Biochemist: This site on a cupin type-2 domain-containing protein mixes charged side chains, hydroxyl groups and exposed backbone. How does a helical minibinder replace the water around such groups with suitable partners?

The target is: MSISRNPRLRRAAATLATTLALFGAGAARAHDAAEETVTPVMRQAIPEAAGKSVLIATVAYKPGQASESHMHPGSIFAYVLEGHVVSQLEGSPAKTYGPGESWYEKPGDHHLVSRNASRTKPAKLLVFAIVGEGDPVKQPIPK

The starting binder is: MSLLERLIEQIEEAAEGPEGASEELMDEFEDAALIALDMAKASPGYDEEEFHQLFNRAQEILEEMRRQAQ

This is the structural model for those sequences.
């Protein structure tokens, strides 16, 4: 079994990694102190739920980038637009999500891990957040 | 044998080599594992539990290789 290595598998892996590395992965590794990039898409009050709005945003992760641990006062729905994201809520195992997959975070869930699964390729989420009047979208986990 | 299983064999072989794996090769293995997972999810007869276990095994081996290279 170990003697019957698959050289096609090795070449495919090398080709894909090399191709994606051409889009500036080196700059992301040097002095990247920046957090993930959150780009607002819309914020809309919803008449069905007084005092609530929906916030839609994209979250972009450079190769190897991670969010700090955090929590949300409201519900969060995340959908992977591109790449792969590792996500772990407290009390659950970490999972790797690819394009077209999604997860839910209930109010007050501790989001322990949220990171790009790749050190060479970007990742992007589409996020729907339920936000209440006067509430932040996210906040640090209490000590 | 699935693509992910063949990839695990290559990762294990690289881990046992006299020089170990370079950081670039470990990054390439990681990205290949992500693609293999995507392909498995798109395949007829996909078994989420089976492929999740295989993928986690590949990631564990890669994490150990990175620790030993530091």
């Amino acid at each position: 079994m170990s003697i019957s290595r698959n050289p096609r598998l090795r070449r495919a892996a090398a080709t894909l990694a090399t191709t994606l590395a051409l889009f500036g992965a080196g700059a992301a590794r040097a002095h990247d102190a920046a957090e993930e990039t959150v780009t607002p898409v819309m914020r809309q009050a919803i008449p069905e739920a007084a005092g609530k709005s929906v916030l839609i945003a994209t979250v972009a992760y450079k190769p190897g980038q991670a969010s700090e641990s955090h929590m949300h006062p409201g519900s969060i729905f995340a959908y992977v637009l591109e790449g792969h994201v590792v996500s772990q809520l407290e009390g659950s195992p970490a999972k790797t999500y690819g394009p077209g997959e999604s997860w839910y975070e209930k109010p007050g869930d501790h989001h322990l891990v949220s990171r790009n699964a790749s050190r060479t390729k970007p990742a992007k989420l589409l996020v729907f957040a339920i936000v209440g009047e006067g509430d932040p979208v996210k906040q640090p986990i209490p000590k | 044998m699935s693509l992910l299983e063949r990839l695990i064999e290559q990762i294990e072989e690289a881990a046992e080599g006299p020089e170990g794996a370079s950081e670039e090769l470990m990054d390439e293995f990681e990205d290949a594992a992500l693609i293999a997972l995507d392909m498995a999810k798109a395949s007829p007869g996909y078994d989420e539990e089976e492929f999740h276990q295989l993928f986690n095994r590949a990631q564990e081996i890669l994490e150990e290789m990175r620790r030993q290279a530091q």

Structural biologist: It has to match both their chemistry and their spacing. All the structures and binding effects here are computed, not measured.

Biochemist: What happens with the binder replacements Asp31 to Gln and Phe55 to Tyr?

Structural biologist: The modelled interaction gets much weaker, with no reliable pose. In the starting binder, Asp31 on helix 2 hydrogen-bonds to target Ser118 and Thr120, while Phe55 on helix 3 rests against target Thr96. A longer, neutral side chain may miss those hydroxyls, but either replacement could be responsible.

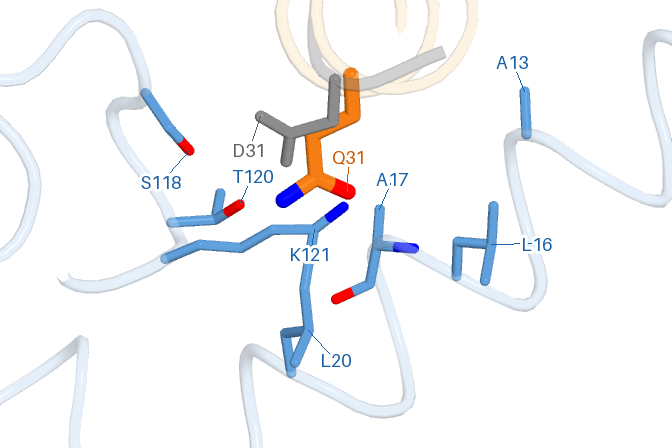
Asp31 to Gln on the earlier pose, with the old side chain gray, the new one orange, and target residues, including Ser118 and Thr120, blue. Dashes in these pictures mark polar contacts in a single prediction; the discussion ignores those that don't recur across predictions.

Biochemist: And Leu7 to Met with Ile35 to Val?

Structural biologist: The modelled interaction is essentially unchanged, so the starting design remains the incumbent, our best so far. The pose shifts, neither residue at position 7 on helix 1 has a steady partner, and the shorter valine loses a glancing contact with target Lys121.

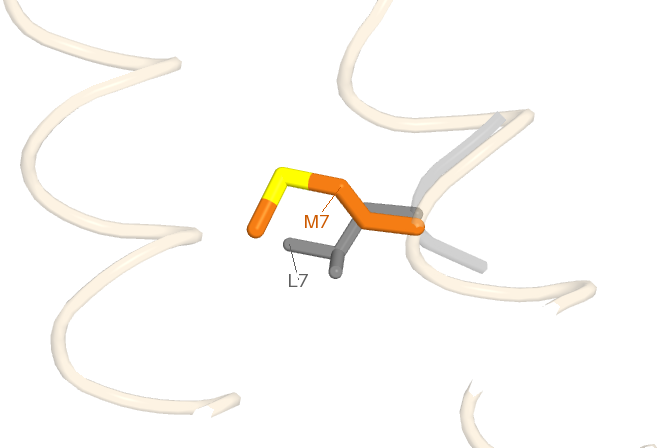
Leu7 to Met, with no target residue near enough to draw.

Biochemist: What about Leu7 to Asp?

Structural biologist: The calculation disfavors it and cannot place the binder reliably. Leu7 has no steady target contact to lose, so perhaps a charge disturbs greasy surroundings that accept leucine or methionine.

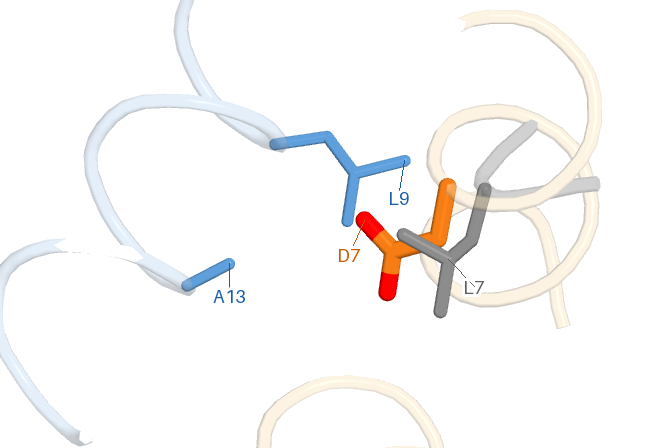
Leu7 to Asp, near target Leu9 and Ala13.

Biochemist: How about Leu3 to Ile with Lys41 to Thr?

Structural biologist: The modelled interaction gets weaker, and the pose becomes uncertain. Leu3 on helix 1 has no regular partner, but Lys41 on helix 2 forms a salt bridge with target Glu101. Short, neutral threonine cannot reproduce that, making it the likelier cause.

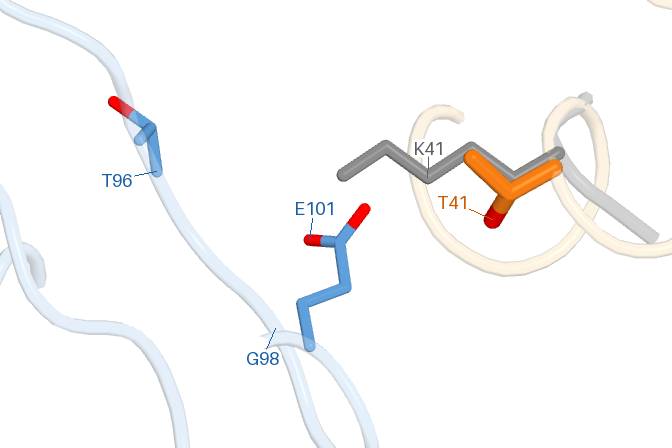
Lys41 to Thr, near target Thr96, Gly98 and Glu101.

Biochemist: What do Gln10 to Met and His52 to Glu do?

Structural biologist: They strengthen the modelled interaction, and this design becomes the incumbent. The binder shifts, and position 52 on helix 3 gives up its packing against target Lys95. Position 10 on helix 1 has no steady contact before or after, so these contacts leave the gain unexplained.

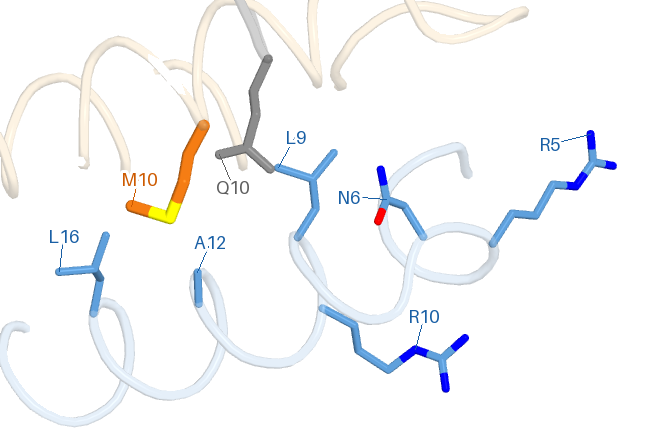
Gln10 to Met, near target Leu9, Ala12 and Leu16.

Biochemist: From there, Asp38 to Ala?

Structural biologist: That is strongly disfavored by the calculation, and no dependable pose emerges. Asp38 on helix 2 lies against target His84 and hydrogen-bonds to it. Alanine's methyl offers the imidazole no polar partner, suggesting that this bond helps anchor the binder.

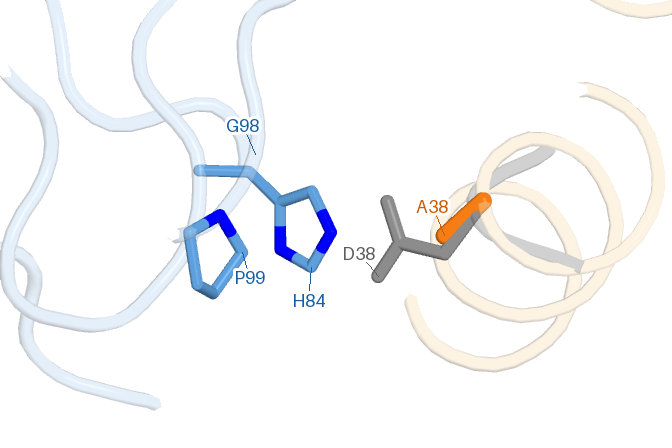
Asp38 to Ala, near target His84, Gly98 and Pro99.

Biochemist: And Lys41 to Ala?

Structural biologist: The modelled interaction gets much weaker, leaving the placement unresolved. In the incumbent, Lys41 reaches both target Glu101 and the backbone of target Thr96. This lone replacement suggests that lysine's reach and charge matter, and threonine lacks both too.

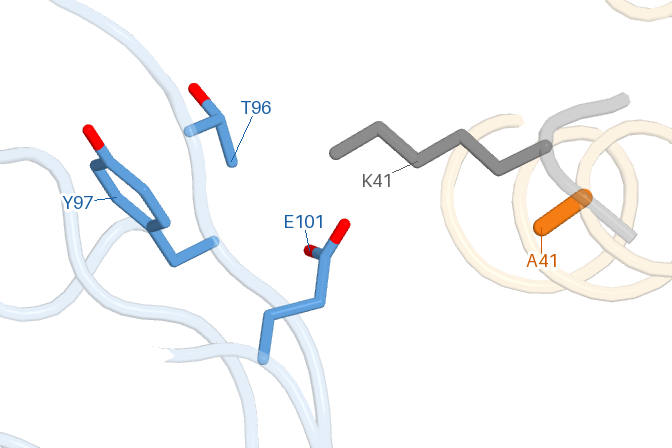
Lys41 to Ala, near target Thr96, Tyr97 and Glu101.

Biochemist: What about Leu34 to Phe with Lys41 to Pro?

Structural biologist: The calculation heavily disfavors the pair and finds no trustworthy pose. Leu34 on helix 2 nestles against target His84, Ala117 and Ser118, where a ring may be too bulky. Proline removes the lysine's amine and may distort the helix. Their effects cannot be separated.

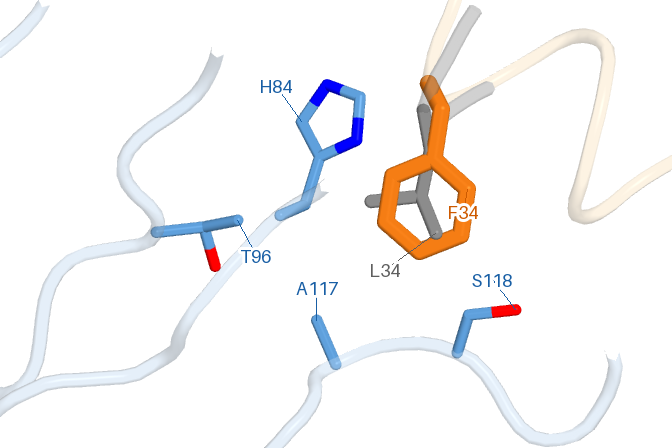
Leu34 to Phe, near target His84, Ala117 and Ser118.

Biochemist: How do Glu30 to Gln and Asp31 to Leu fare?

Structural biologist: The modelled interaction is far weaker, with the pose in doubt. Glu30 on helix 2 makes a salt bridge with target Arg119 and hydrogen-bonds to its backbone, while Asp31 engages target Ser118 and Thr120. Removing both charges probably leaves this polar loop poorly matched.

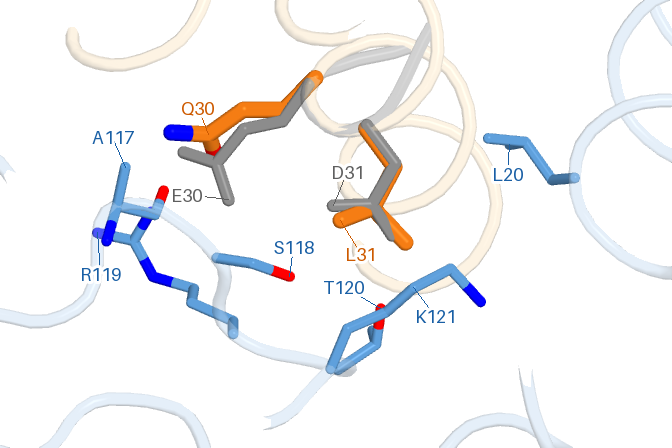
Glu30 to Gln and Asp31 to Leu, near target Ser118, Arg119 and Thr120.

Biochemist: And Glu52 to Gln?

Structural biologist: The modelled interaction gets much stronger, giving a new incumbent. Where glutamate has no steady contact, glutamine lies against target Lys95 and hydrogen-bonds to the backbone of target Thr96. The pose shifts, and binder Asn56 gains a hydrogen bond to the backbone of target Ala94. Unlike a carboxylate, an amide can donate hydrogen bonds, which may suit this strand.

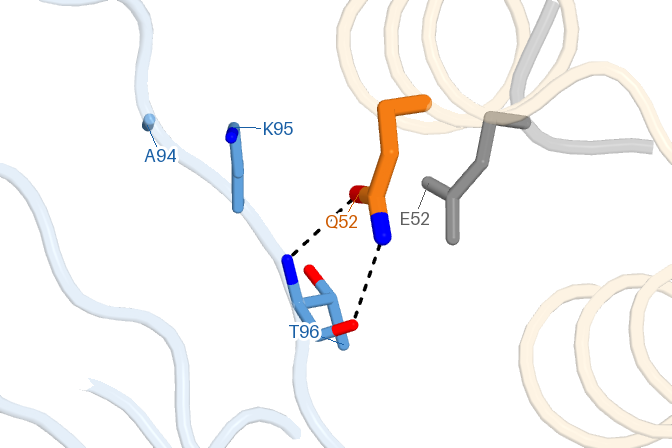
Glu52 to Gln, near target Ala94, Lys95 and Thr96.

Biochemist: What comes of Gly17 to Asp with Leu34 to Ile?

Structural biologist: The calculation favors this design, and both replacements carry forward. Loop position 17 still has no steady partner, and isoleucine keeps leucine's neighbors, target His84, Ala117 and Ser118. As the pose shifts, binder Glu23 gains packing and a salt bridge with target Arg29, and binder Glu30 regains its bond to the backbone of target Arg119. Different branching might reseat the helix, but neither replacement can take sole credit.

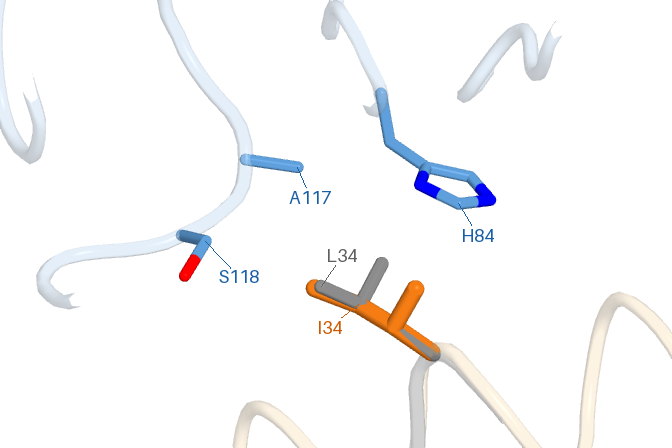
Leu34 to Ile, near target His84, Ala117 and Ser118.

Biochemist: What about Gln52 to Arg?

Structural biologist: It makes the modelled interaction much weaker. Arginine touches target Pro93 and Lys95 but loses the bond to the target's Thr96 backbone. Elsewhere, binder Glu23 and Asp27 lose contact with target Arg29 and Thr120, respectively. Binder Glu30 gains a salt bridge to target Arg119, and binder Glu48 settles against target Lys95, apparently without compensating.

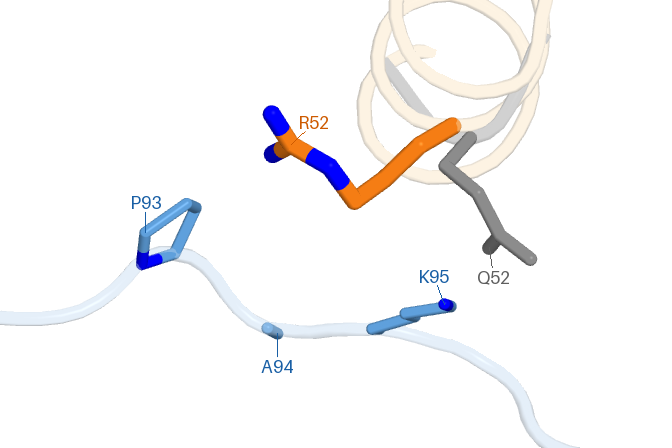
Gln52 to Arg, near target Pro93, Ala94 and Lys95.

Biochemist: And Asp38 to Glu with Gln52 to Phe?

Structural biologist: They are strongly disfavored by the calculation, with no convincing placement. Glutamate keeps the charge but may overshoot target His84, while phenylalanine cannot make glutamine's hydrogen bond to the target backbone. Either could account for the loss.

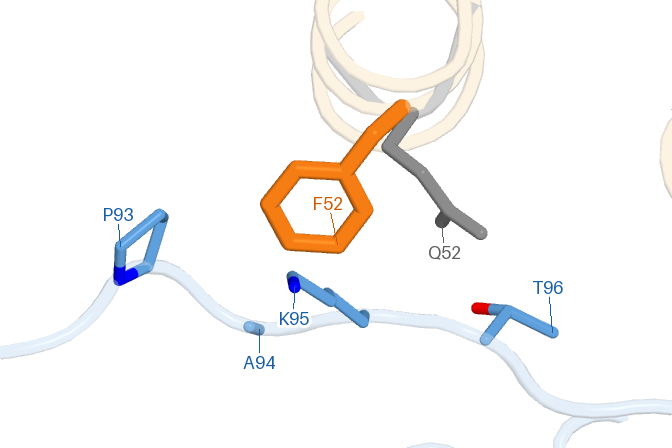
Gln52 to Phe, near target Lys95 and Thr96.

Biochemist: How about Asp27 to Trp with Gln52 to Tyr?

Structural biologist: The modelled interaction weakens sharply, and the pose is unreliable. Asp27 on helix 2 pairs with target Arg29 and rests against target Thr120. Tryptophan removes that charge, while tyrosine probably cannot put its hydroxyl where glutamine's amide sits.

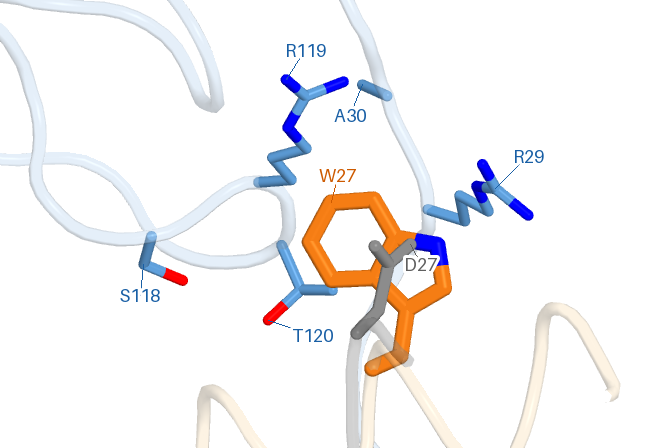
Asp27 to Trp, near target Arg29 and Thr120.

Biochemist: What does Glu24 to Asp do?

Structural biologist: The modelled interaction stays about level, and the incumbent stands. The shorter side chain on helix 2 loses its salt bridge with target Arg29, and binder Glu23 stops packing there. The neighboring acids may make this bridge dispensable.

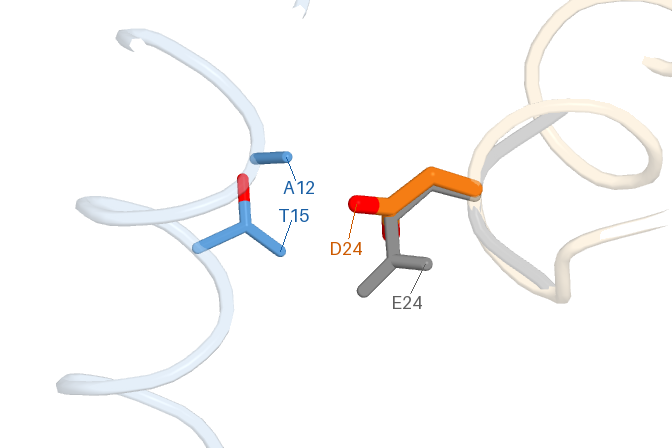
Glu24 to Asp, near target Ala12 and Thr15.

Biochemist: And Glu30 to Trp with Glu48 to Tyr?

Structural biologist: The calculation strongly disfavors them and yields no credible pose. Glu30 hydrogen-bonds to the backbone of target Arg119, whereas Glu48 on helix 3 only grazes target Lys95. That makes tryptophan the likelier problem, though its effect is not isolated.

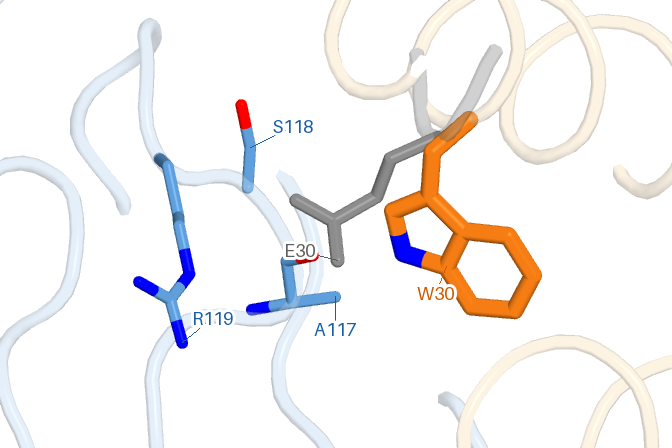
Glu30 to Trp, near target Ala117, Ser118 and Arg119.

Biochemist: Which design is best overall?

Structural biologist: The one carrying Gln10 to Met, Gly17 to Asp, Leu34 to Ile and His52 to Gln. Its modelled interaction is much stronger than the starting design's, and its interface is confidently predicted.

Its sequence is: MSLLERLIEMIEEAAEDPEGASEELMDEFEDAAIIALDMAKASPGYDEEEFQQLFNRAQEILEEMRRQAQ

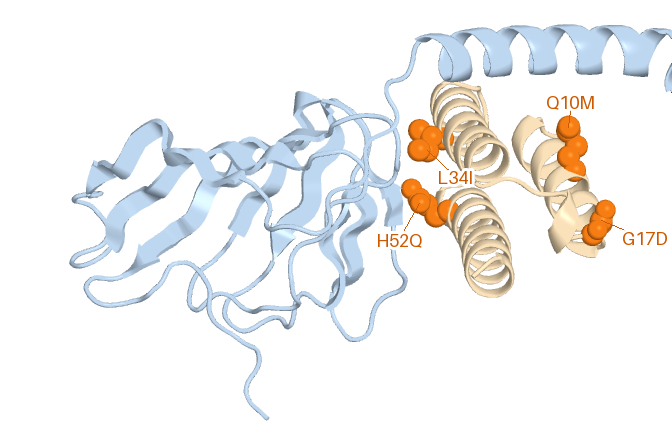
The final complex, with the target pale blue, the binder pale orange and the changed side chains as orange spheres.

Biochemist: So what does this target want from a binder?

Structural biologist: The predictions favor precisely placed polar groups. The clearest cases are binder Asp38 for target His84, Lys41 for target Glu101 and the Thr96 backbone, and Gln52 for that same backbone. With less direct evidence, they favor acids at binder positions 30 and 31 for the target's Ser118 to Lys121 loop, acids at 23 and 27 for target Arg29, and a branched aliphatic residue at 34.

The favored design also has nonpolar packing, with binder Leu7 and Met10 against target Leu16, Ala32 against target Leu20, Ile35 against target Phe23, and Leu37 and Phe55 against target Thr96.

The predictions argue against alanine at binder positions 38 or 41, aspartate at 7 and arginine at 52. Aromatic rings at 27, 30, 34 or 52 also look unpromising, although each appears only alongside another replacement.